Minibinder swaps against a DUF5618 protein

The target was a DUF5618 domain-containing protein from Candidatus Nephrothrix sp. EaCA, possibly just one domain of it. Its site combined an N-terminal helix, the adjoining loop, a further helix end and the C-terminal tail. Every structure and binding effect described here was computed, not measured.

Target: MYAVSSCVYFQLLADLQKLFPVNTQEIADQYKKALRRMNNAKEILSAKAGKEGKYYHYEDVKYVKKACRVAYKAVLIAINAYLEMKGKTVNGKPDLVNLNDYRRALNDDTEMFNDYNNARSTLYCAGGNGNLNSLTIASGMESGDAIINAIRPAD

Starting 88-residue minibinder: SEHKRRIKKMEENLQMQGFKAIQRFERKTRKAEAAVAAAAAAEGPGKVSPEEFERRMAIARDEVANSFLGEAAKLKEQKERIERLKKQ

The binder met the site with two helices. Each trial made swaps in the current lead, initially this starting design, and was compared with it.

Trial 1. I22->A + K76->I. Binder I22 (helix 1) had packed against target L16 and T24, and K76 (helix 2) against target L19. The modelled interface deteriorated. I76 still met L19, but A22 scarcely reached its partners, suggesting that a methyl group left this spot underfilled.

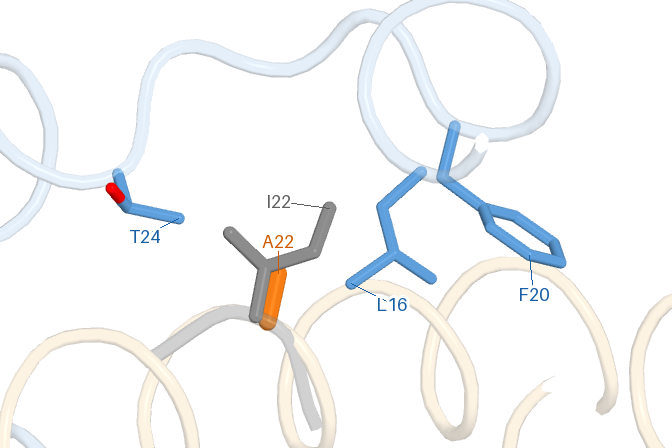
Binder I22->A beside target L16, F20 and T24, with the old side chain gray, the new one orange and target residues blue. Only one of the repeated predictions is pictured each time, with dashes for its possible hydrogen bonds; only those that persist from model to model count as bonds in the text.

Trial 2. D62->F + L75->F. In helix 2, D62 had touched target S6 and V8 and hydrogen-bonded to the Y9 backbone, while L75 lay against target F20. Predicted binding was reduced. F75 kept its partner, and F62 rested on target S5 and V8. A phenyl ring cannot replace the carboxylate's hydrogen bond, which may explain the loss.

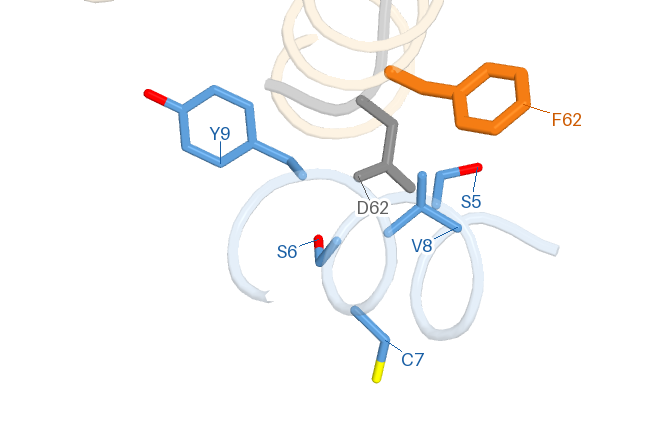
Binder D62->F with target S5 through Y9.

Trial 3. T29->W + R55->M. T29 (helix 1) had rested on target Y9, while R55 (helix 2) had no steady partner. The pair was predicted to destabilize the complex. W29 stayed on Y9 and M55 remained unengaged, but binder D62 lost its contacts, perhaps because the bulky indole shifted that end of the interface.

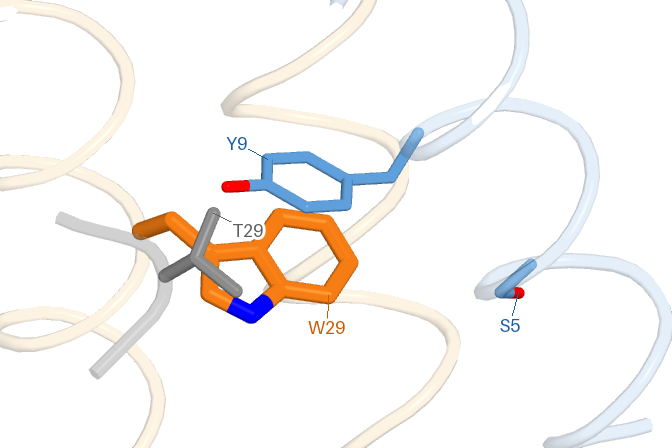
Binder T29->W with target S5 and Y9.

Trial 4. F19->Y + T29->H. F19 (helix 1) had packed against target V22, T24, I27 and M85, and T29 against target Y9. This variant was expected to be a weaker binder. Y19 kept the same neighbors, and H29 added a hydrogen bond to Y9. The tyrosine hydroxyl may have suited its largely nonpolar surroundings poorly, though binder D62 also lost packing.

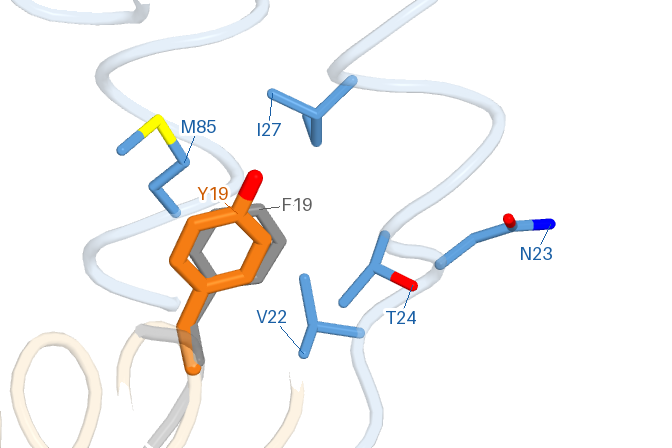
Binder F19->Y with target V22, N23, T24, I27 and M85.

Trial 5. E26->N + D62->M. E26 (helix 1) had hydrogen-bonded to target T24, and D62 to the target Y9 backbone. The swaps were predicted to weaken binding. The shorter N26 only grazed target L13 and T24, and M62 touched just S5. Losing both hydrogen bonds probably outweighed polar contacts gained elsewhere.

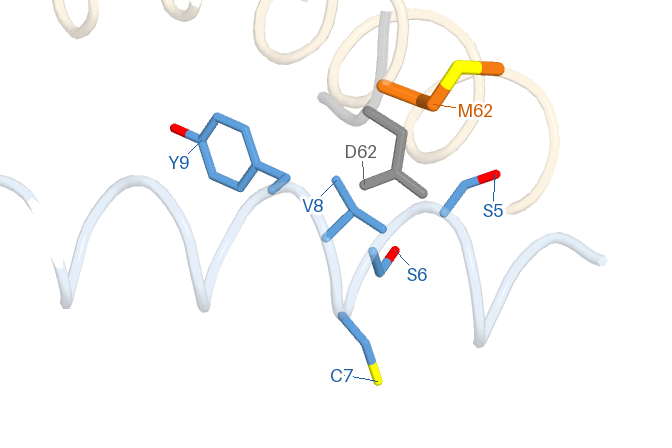
Binder D62->M with target S5 through Y9.

Trial 6. N13->D + R27->S. In helix 1, N13 had lacked a steady contact, while R27 hydrogen-bonded to the backbone of target A154 and D155. The modelled interface improved, and this design became the current lead. D13 barely reached target K86, S27 only brushed the tail, and binder Q15 gained packing on target F20. These contacts explained little, although an acid near a lysine may have helped.

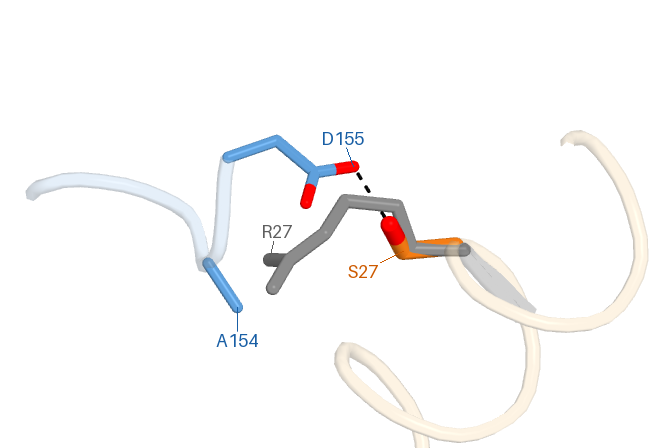
Binder R27->S with target A154 and D155.

Trial 7. E12->D + A65->D. E12 (helix 1) had packed on target K86 and K88, forming a salt bridge with K88. A65 (helix 2) had sat against target V8 and Y9. Predicted binding was sharply reduced. D12 kept the bridge but lost the packing. D65 hydrogen-bonded to the Y9 backbone, while binder D62 lost its contacts. Placing a charge against target Y9 and L12 was plausibly costly too.

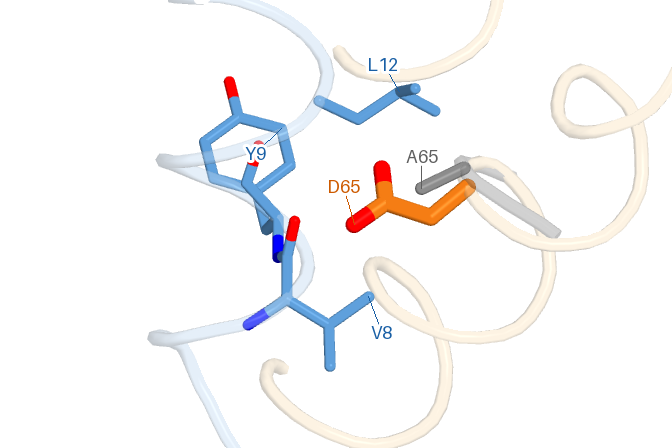
Binder A65->D with target V8, Y9 and L12.

Trial 8. L14->I + A65->L. L14 (helix 1) had touched target F20, and A65 target V8 and Y9. Predicted binding was essentially unchanged, so the current lead stayed. I14 kept its partner and L65 additionally reached target L12. Binder F25 and D62 lost some packing, possibly cancelling the gain.

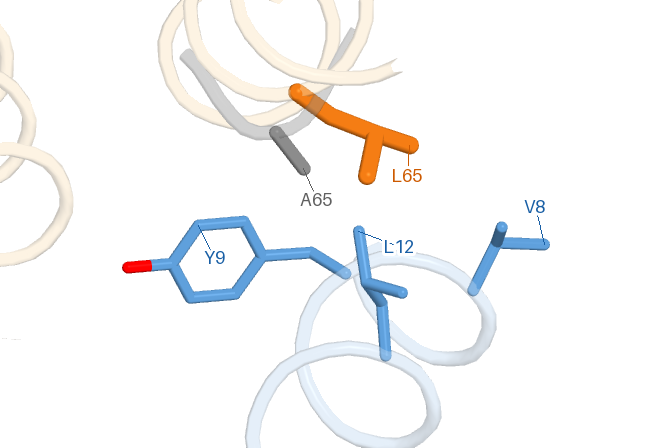
Binder A65->L with target V8, Y9 and L12.

Trial 9. F68->I + K76->R. In helix 2, F68 had skimmed target L12, and K76 had leaned on target L19. The modelled interface held about level. I68 packed on L12 and R76 on L19, which binder K79 stopped packing against, apparently an even trade.

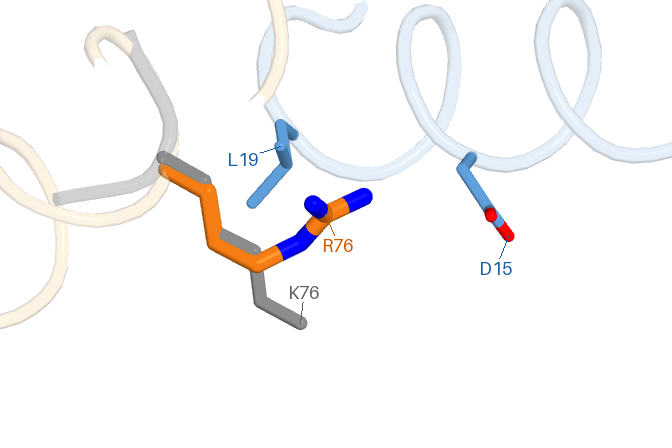
Binder K76->R with target D15 and L19.

Trial 10. M16->L + K76->R. M16 (helix 1) had nestled against target Y82, M85 and K86, and K76 against target L19. The variant was expected to bind about as well as the current lead. L16 lost Y82 but kept the other two, while R76 formed a salt bridge with target D15. Leucine seemed an adequate nonpolar substitute, unless the bridge masked a loss.

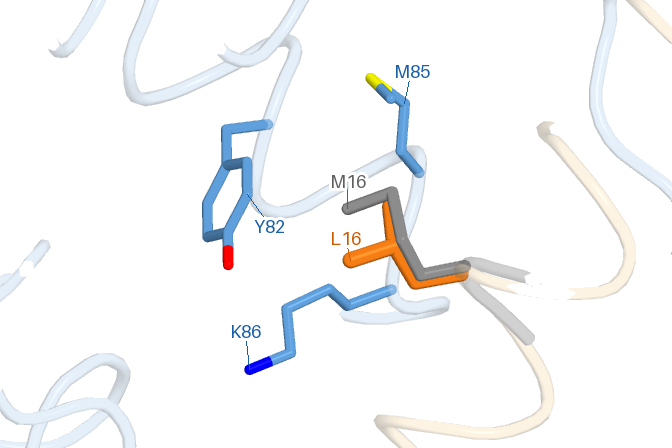
Binder M16->L with target Y82, M85 and K86.

Trial 11. Q15->N + M16->E. Q15 (helix 1) had touched target F20, K86 and G87, beside M16 on target Y82, M85 and K86. The pair was predicted to weaken binding. N15 hydrogen-bonded to the K86 backbone and E16 formed a salt bridge with K86, but their packing on the other residues vanished. Polar links probably could not repay the lost nonpolar burial.

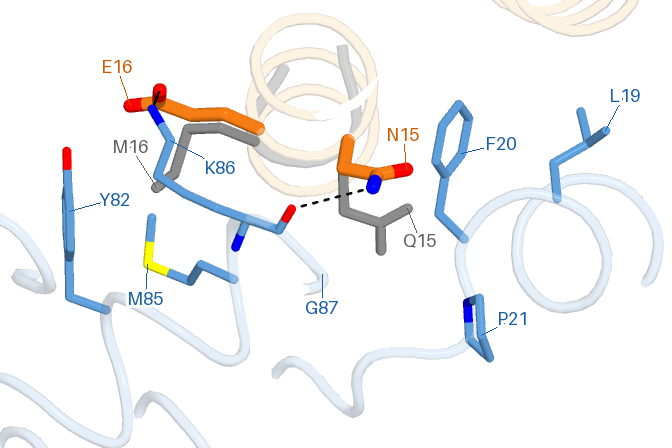
Binder Q15->N + M16->E with target L19 to P21, Y82 and M85 to G87.

Trial 12. F19->V + K20->R. F19 had contacted target V22, T24, I27 and M85, while its neighbor K20 hardly touched target A150. The swaps were predicted to stabilize the complex and were carried into the current lead. V19 kept V22 and M85, and R20 hydrogen-bonded to the backbone of target A150 and R152. Binder D13 gained a salt bridge with target K86, Q15 a hydrogen bond to the target P21 backbone, and Q23 packing on target P153. Valine may have let the helix settle while arginine's guanidinium secured the tail, but neither swap was tested alone.

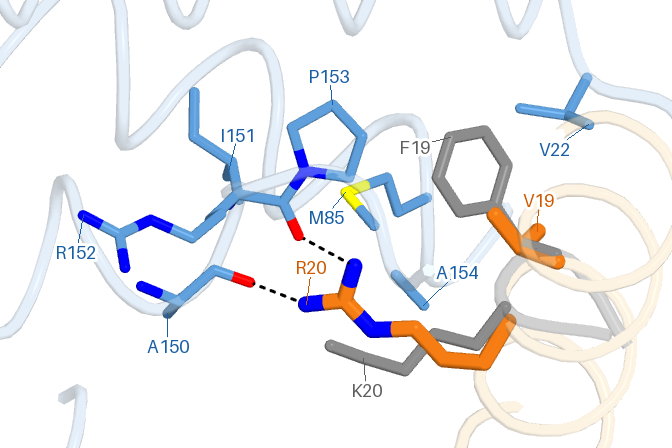
Binder F19->V + K20->R with target V22, M85 and A150 to A154.

Trial 13. E12->D + Q23->V. E12 had packed on target K86 and K88 and paired with the K88 charge. Q23 (helix 1) had lain on target P153 and A154, hydrogen-bonding to the A154 backbone. The modelled interface deteriorated severely. V23 kept the packing without the hydrogen bond. D12 retained its bridge but lost its packing and sat near the like-charged target D108. Binder D13 lost its bridge, and R24 and S27 left target D155. Both large setbacks included E12->D, making it a suspect, though it was never isolated.

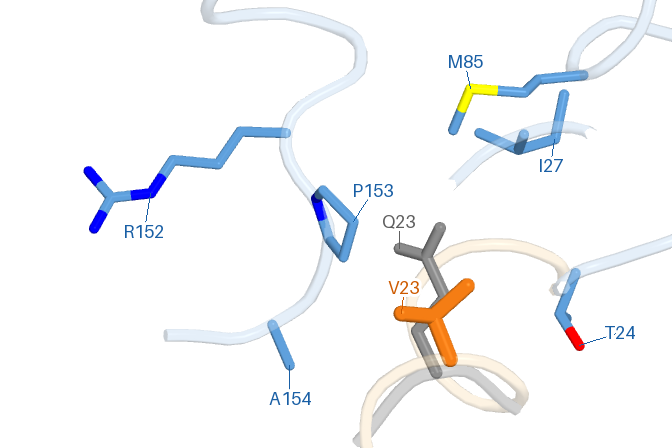
Binder Q23->V with target T24, I27, M85 and R152 to A154.

Trial 14. T29->I + A34->E. In helix 1, T29 had touched target Y9, and A34 had no steady partner. Predicted binding hardly moved. I29, beta-branched like threonine, stayed on Y9 and E34 remained unengaged, which probably left little to change.

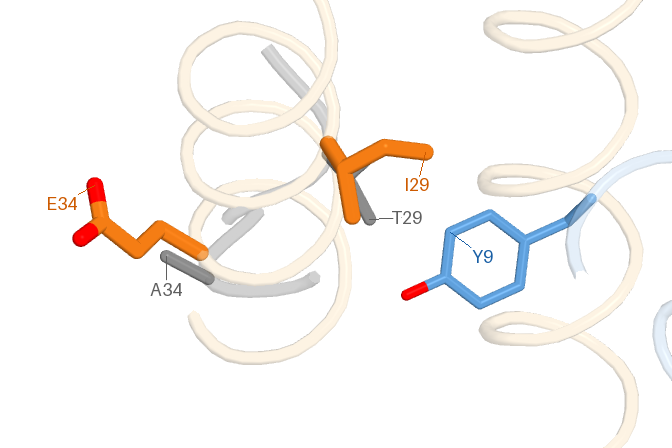
Binder T29->I + A34->E with target Y9.

Trial 15. E12->H + E26->K. E12 had lain against target K86 and K88 with its salt bridge, and E26 had packed on and hydrogen-bonded to target T24. The complex was predicted to be about as stable. H12 lost the bridge but kept the packing and hydrogen-bonded to the K86 backbone, while K26 still bonded to T24. Reach may have mattered more than charge at both positions.

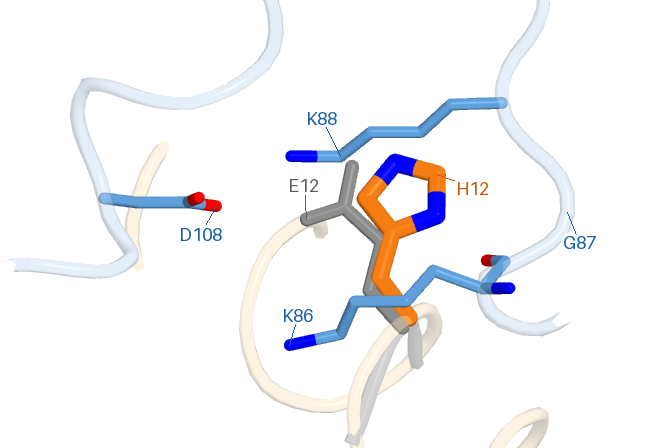
Binder E12->H with target K86, G87, K88 and D108.

Trial 16. Q15->F + K79->Q. Q15 had touched target F20 and K86 and hydrogen-bonded to the P21 backbone. K79 (helix 2) had packed on target L19 and bonded to its backbone. Predicted binding stayed about the same. F15 spread across target F20 to V22 and M85 to G87, and Q79 kept only its packing. The broader contact may have offset the lost hydrogen bonds.

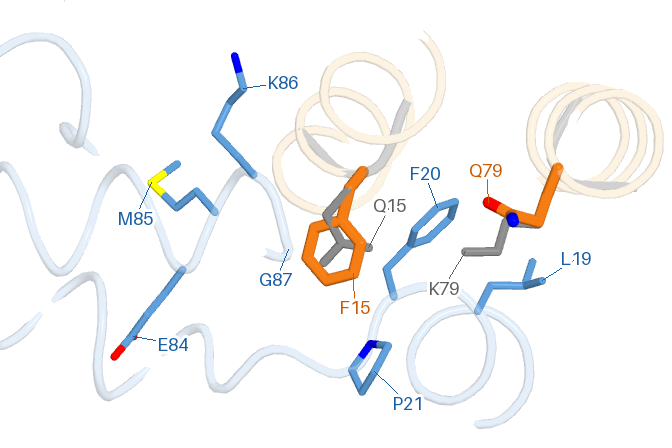
Binder Q15->F + K79->Q with target L19 to P21 and E84 to G87.

The best design overall came from trial 12 and carried N13->D + F19->V + K20->R + R27->S. It was expected to be a much stronger binder than the start, and its interface was predicted with confidence.

Final design: SEHKRRIKKMEEDLQMQGVRAIQRFESKTRKAEAAVAAAAAAEGPGKVSPEEFERRMAIARDEVANSFLGEAAKLKEQKERIERLKKQ

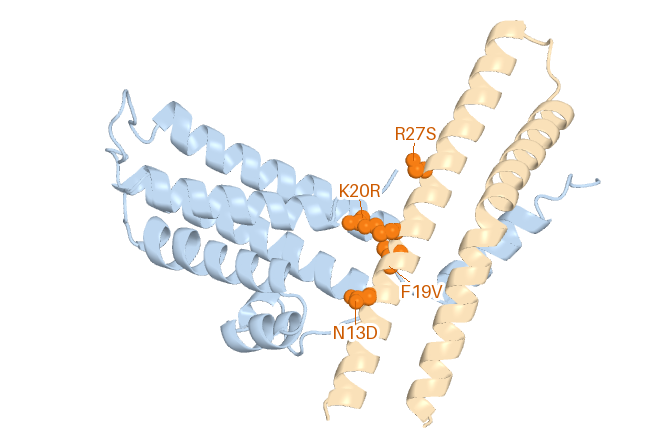
The final complex, with the target pale blue, the binder pale orange and side chains differing from the start as orange spheres.

Because swaps came in pairs, preferences at single positions remained inferences. The predictions favored nonpolar side chains at binder positions 16, 19 and 22, facing target Y82, M85, V22 and L16, with valine sufficient at 19. Binder F25, never varied, covered target Y9, L12 and L13, while L14 and L75 met target F20.

Around these, the predictions favored polar side chains able to reach their partners: binder R20 and Q23 for the backbone of the target's tail, D62 for the target Y9 backbone, and glutamate or lysine at 26 for target T24. Near target K86 and K88, they favored aspartate at binder position 13, glutamate or histidine at 12, and glutamine or phenylalanine at 15. The changes to avoid, on this evidence, were shortening binder positions 12, 15, 22, 23 or 26, putting acids at 16 or 65, placing tyrosine at 19 or rings at 29, and making 62 hydrophobic.